Side-chain changes in a minibinder against ribose 5-phosphate isomerase B

The target, ribose 5-phosphate isomerase B: MPQARRIAVGSDHRGVEVKNRAARLLASWGWQVEDAGCDGSEPVDYPDVAERVSRMVADGRAERGVLVCGTGIGMSIAANKIAGIRAALVGDAAAAKLARQHNDANVLVLASRTRPEELAEILRAFLNTPFEGGRHQRRVDKIRRLERSGEESGE

The starting design, an 87-residue minibinder: NNAERIRRGLRVVAELFREARQAGGSEAARNRLLVIRDILRELLKLAKDDPEAQVVLQILLETAAEEIKEVEAALRRRRRRRGRRRR

The site brings together two helical stretches of the target. One carries Arg21, Arg24, Leu25, Ser28 and Trp29; the other carries Pro116, Glu117, Ala120 and Arg124, with Arg115 in the adjoining loop. The binder lays helix 3 across both, while helix 1 meets Arg115 and Glu117. Every structure and binding effect described here comes from computation, not from measurement.

Trial 1. Leu60→Ala, in binder helix 3, is predicted to impair binding severely. The leucine rests against target Pro116 and Glu117, and with alanine the binder cannot be placed reliably. A methyl group is probably too short to cover that surface. The starting design remains the running best.

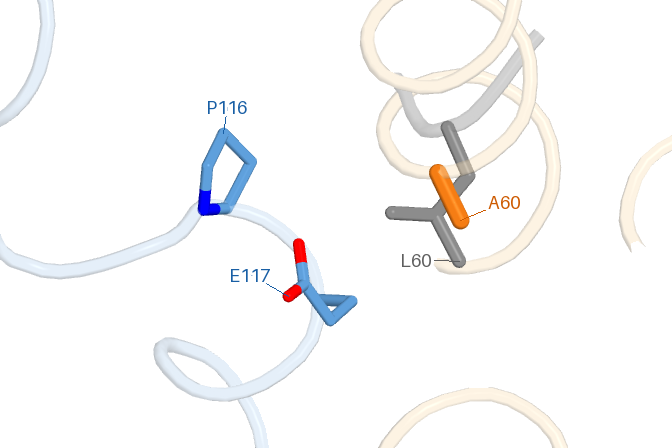
Binder Leu60→Ala beside target Pro116 and Glu117, with the old side chain in gray, the new one in orange and the target's residues in blue. Only one of the repeated predictions is pictured each time, with dashes for its possible hydrogen bonds; the text follows the consensus of the predictions, so the two can differ.

Trial 2. With Thr63→Ile, one turn further along, the design underperforms badly in silico. Threonine lies against target Pro116, whereas the isoleucine variant has no dependable binding geometry. Isoleucine is larger and lacks the hydroxyl, so crowding is one possible cause.

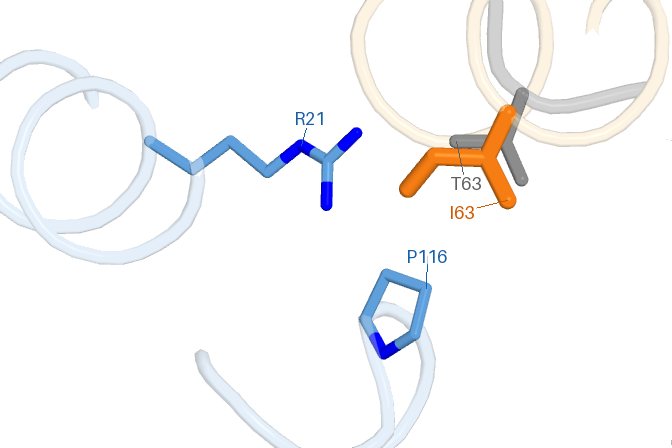
Binder Thr63→Ile, with target Arg21 and Pro116.

Trial 3. Leu60→Tyr gives a design predicted to bind more weakly than the running best. Leucine's fit against target Pro116 and Glu117 again gives way to an uncertain placement. Since both a small side chain and a large aromatic one lose, this spot seems to suit a medium-sized aliphatic group.

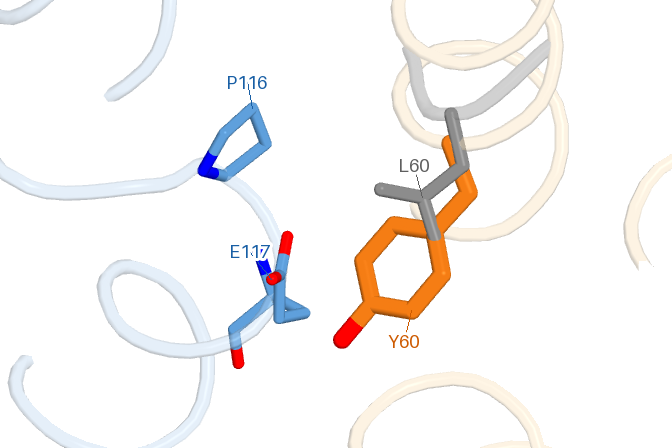
Binder Leu60→Tyr, with target Pro116 and Glu117.

Trial 4. Glu62→Asp, also in helix 3, is predicted to impair binding greatly. Glutamate forms a salt bridge with target Arg24, and no trustworthy complex emerges with aspartate. The charge is the same, which suggests that glutamate's extra methylene is needed to reach the arginine.

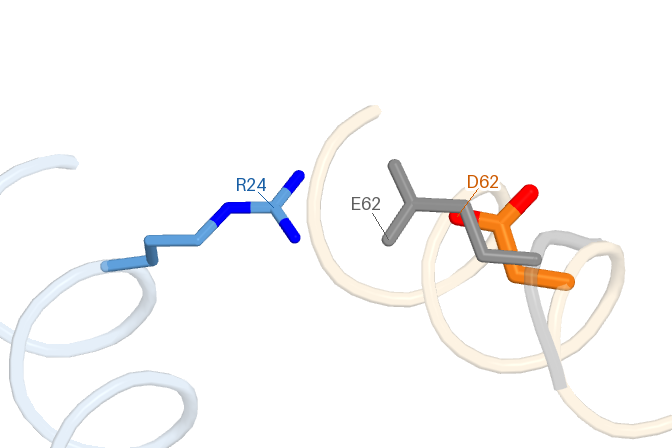
Binder Glu62→Asp, with target Arg24.

Trial 5. Val56→Leu, in helix 3, is predicted to improve binding greatly. Both side chains sit against target Leu25 and Ala120, a nonpolar patch spanning the two helical stretches. The partners are unchanged, so the longer leucine presumably fills the space between them more completely. This design becomes the running best.

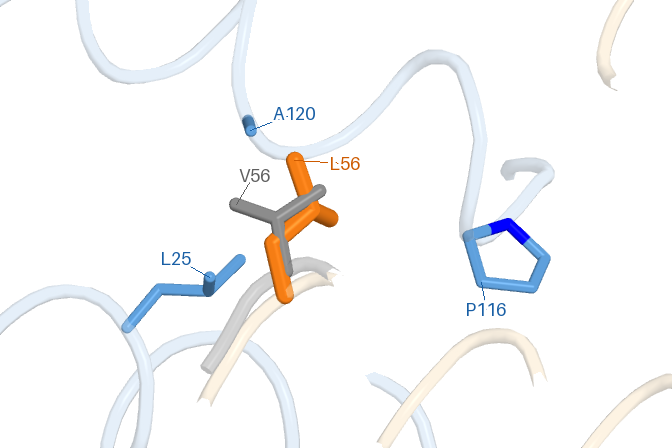
Binder Val56→Leu, with target Leu25, Pro116 and Ala120.

Trial 6. The Ile59→Val variant underperforms the new running best by a wide margin in silico. From helix 3, isoleucine touches target Arg21, Arg24 and Leu25; valine, a carbon smaller, reaches only Arg21. The lost packing probably explains the drop, which comes despite a new salt bridge from binder Glu66 to target Arg21.

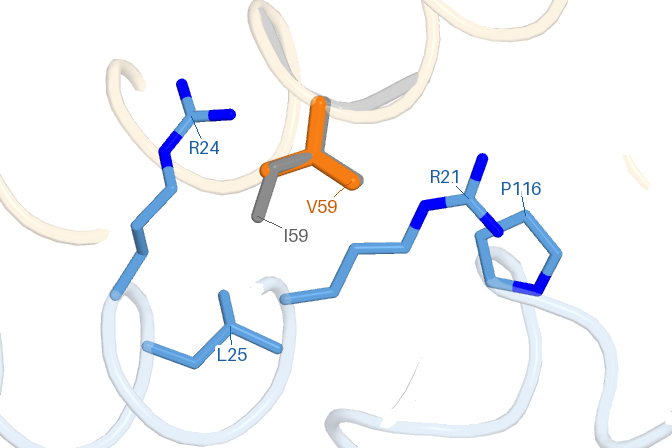
Binder Ile59→Val, with target Arg21, Arg24, Leu25 and Pro116.

Trial 7. After Glu52→Asp, early in helix 3, the design is predicted to bind far more weakly. Glutamate leans on target Trp29 and pairs with Arg124. Aspartate keeps the tryptophan contact but loses the salt bridge, so reach again appears to matter. Binder Glu66 pairs with target Arg21 here too, without rescuing the design.

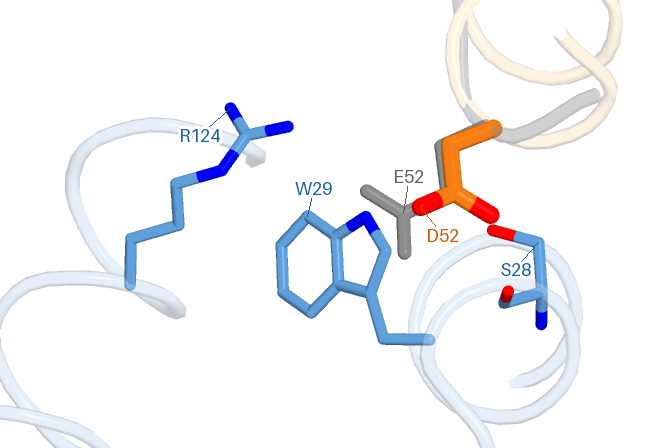
Binder Glu52→Asp, with target Ser28, Trp29 and Arg124.

Trial 8. Val55→Gln, in helix 3, is predicted to impair binding sharply. Valine nestles against target Arg24, Leu25 and Ser28, while glutamine finds no lasting partner and the binder shifts on the target. A long polar side chain is probably a poor substitute for a compact nonpolar one where the helices meet.

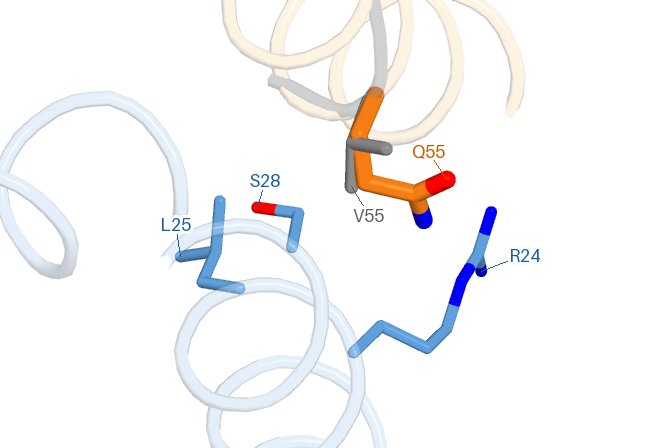
Binder Val55→Gln, with target Arg24, Leu25 and Ser28.

Trial 9. Arg18→Gln, in helix 1, leaves predicted binding about the same. Arginine only grazes target Glu118, and glutamine makes no consistent contact, so the position looks peripheral. The salt bridge from binder Glu66 to target Arg21 appears again with no evident benefit. The running best keeps Arg18.

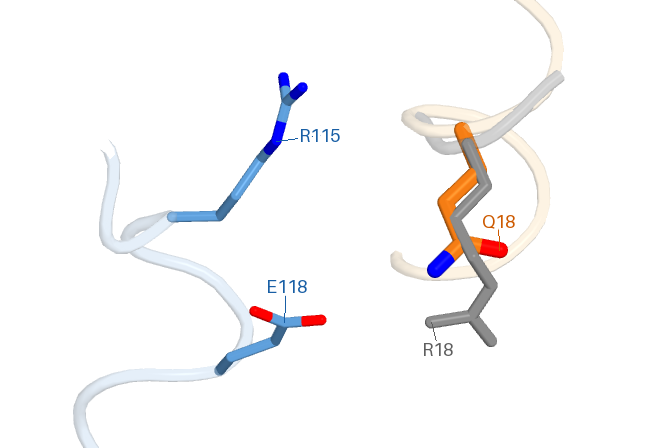
Binder Arg18→Gln, with target Arg115 and Glu118.

Trial 10. Together, Phe17→Val in helix 1 and Ile59→Leu in helix 3 are predicted to impair binding severely. Phenylalanine lies against target Glu117, but valine merely brushes it and Arg115. Binder Ala14 also loses its packing against Glu117, and binder Arg21 its salt bridge to that residue, while binder Glu66 gains one to target Arg21. Leu59 retains isoleucine's target partners, Arg21, Arg24 and Leu25. The contacts suggest a loosened helix 1, but neither change is tested alone, so either could be responsible.

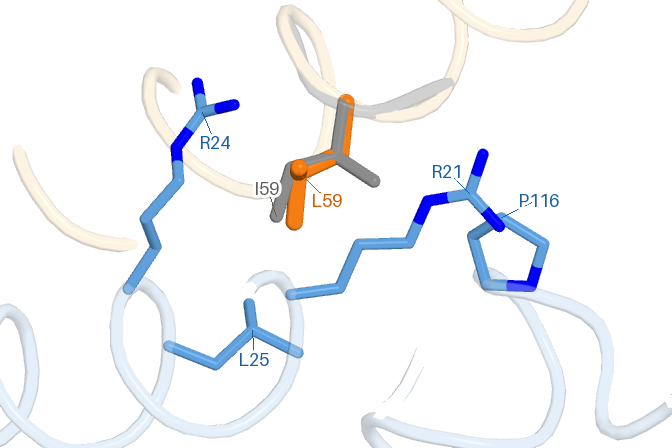
Binder Ile59→Leu, with target Arg21, Arg24, Leu25 and Pro116.

Trial 11. The design with Ile36→Ala in helix 2 and Thr63→Ala in helix 3 outperforms the running best in silico. Position 36 has no persistent target contact before or after. In the running best, Thr63 hydrogen-bonds to target Arg21 and touches Pro116; alanine keeps only the proline contact. The hydrogen bond thus seems dispensable, and limited room here would fit the earlier loss with isoleucine, though the gain cannot be assigned to either change. Both are carried forward in the new running best.

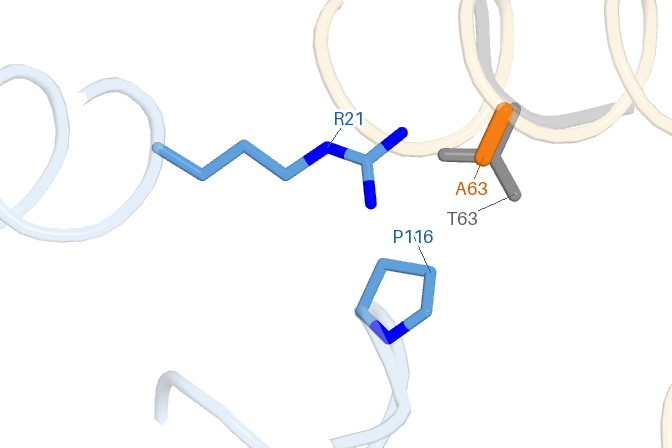
Binder Thr63→Ala, with target Arg21 and Pro116.

Trial 12. Arg86→Asp, at the far end of helix 3, makes no appreciable difference in silico. Neither side chain engages the target, which is probably why a charge reversal is tolerated. The change is not kept.

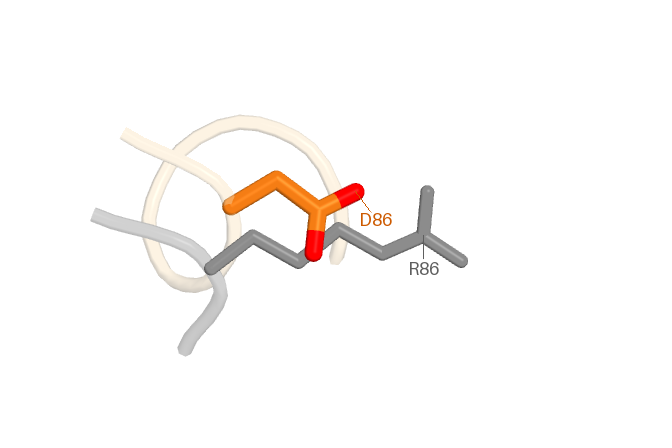
Binder Arg86→Asp, with no target residue near enough to be drawn.

Trial 13. With Arg18→Trp and Leu60→Asn, the design is predicted to bind more weakly. Arg18 has no stable target partner in the running best, and tryptophan only skims target Arg115. At position 60, asparagine keeps leucine's contact with target Glu117 but loses Pro116. Poorer nonpolar packing would agree with the other changes at 60, although the tryptophan may also contribute.

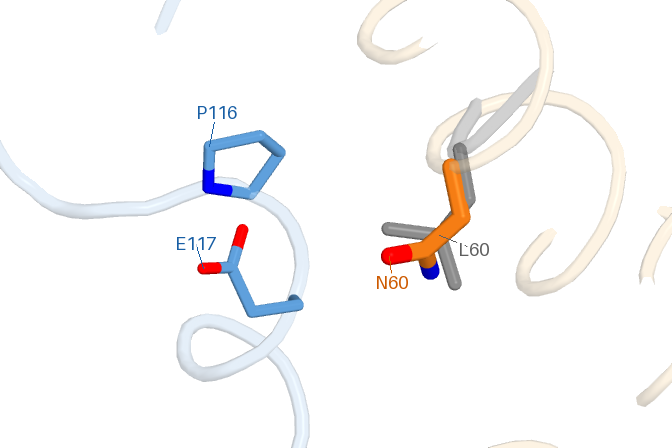
Binder Leu60→Asn, with target Pro116 and Glu117.

Trial 14. Predicted binding is essentially unchanged by Arg18→Gln combined with Gln58→Glu in helix 3. Position 18 holds no regular contact in either form, and position 58 only grazes target Arg24 before and after. The added negative charge forms no salt bridge with that arginine, and neither change is kept.

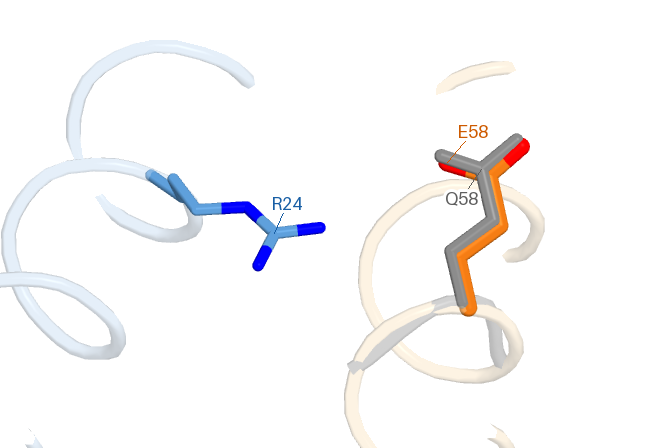
Binder Gln58→Glu, with target Arg24.

Trial 15. Leu43→Ala in helix 2, paired with Ala74→Gly in helix 3, roughly matches the running best in silico. Neither position makes a lasting target contact, with the old residues or the new. Such changes can destabilize a helical bundle, but no net cost shows here. The running best stands.

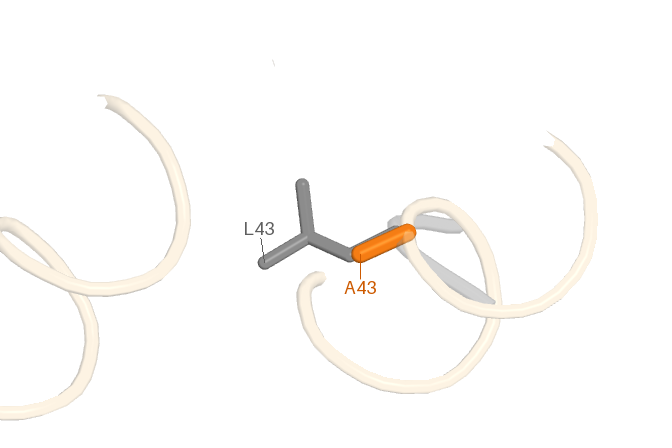
Binder Leu43→Ala, with no target residue close enough to show.

The best design overall comes from trial 11. It carries Ile36→Ala, Val56→Leu and Thr63→Ala, far outperforms the starting design in silico, and has a confidently predicted interface.

Its sequence: NNAERIRRGLRVVAELFREARQAGGSEAARNRLLVARDILRELLKLAKDDPEAQVLLQILLEAAAEEIKEVEAALRRRRRRRGRRRR

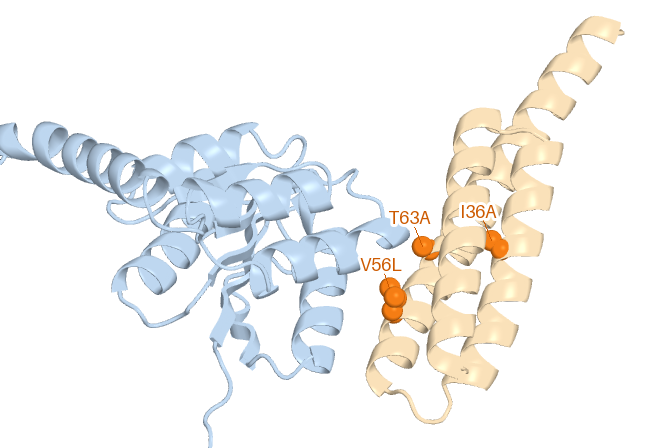
The whole final complex, with the target in pale blue, the binder in pale orange and the side chains that differ from the start as orange spheres.

Against this target, the predictions favor a closely fitted nonpolar face on binder helix 3. That means compact Val55 against target Arg24, Leu25 and Ser28; leucine rather than valine at 56, over Leu25 and Ala120; Ile59 across Arg21, Arg24 and Leu25; and Leu60 on Pro116 and Glu117. Position 63 appears to suit a small residue, though alanine is seen only alongside a second change.

They also favor glutamates flanking that face, with binder Glu52 reaching target Arg124 and binder Glu62 reaching target Arg24. On helix 1, the best design keeps binder Ala14, Phe17 and Arg21 around target Glu117, although none is tested alone. Binder positions 18, 43, 58, 74 and 86 seem indifferent to the changes tried. The predictions argue against shortening either glutamate to aspartate, putting glutamine at 55, trimming 59 to valine, enlarging 63 to isoleucine, or exchanging Leu60 for something tiny, aromatic or, less certainly, polar.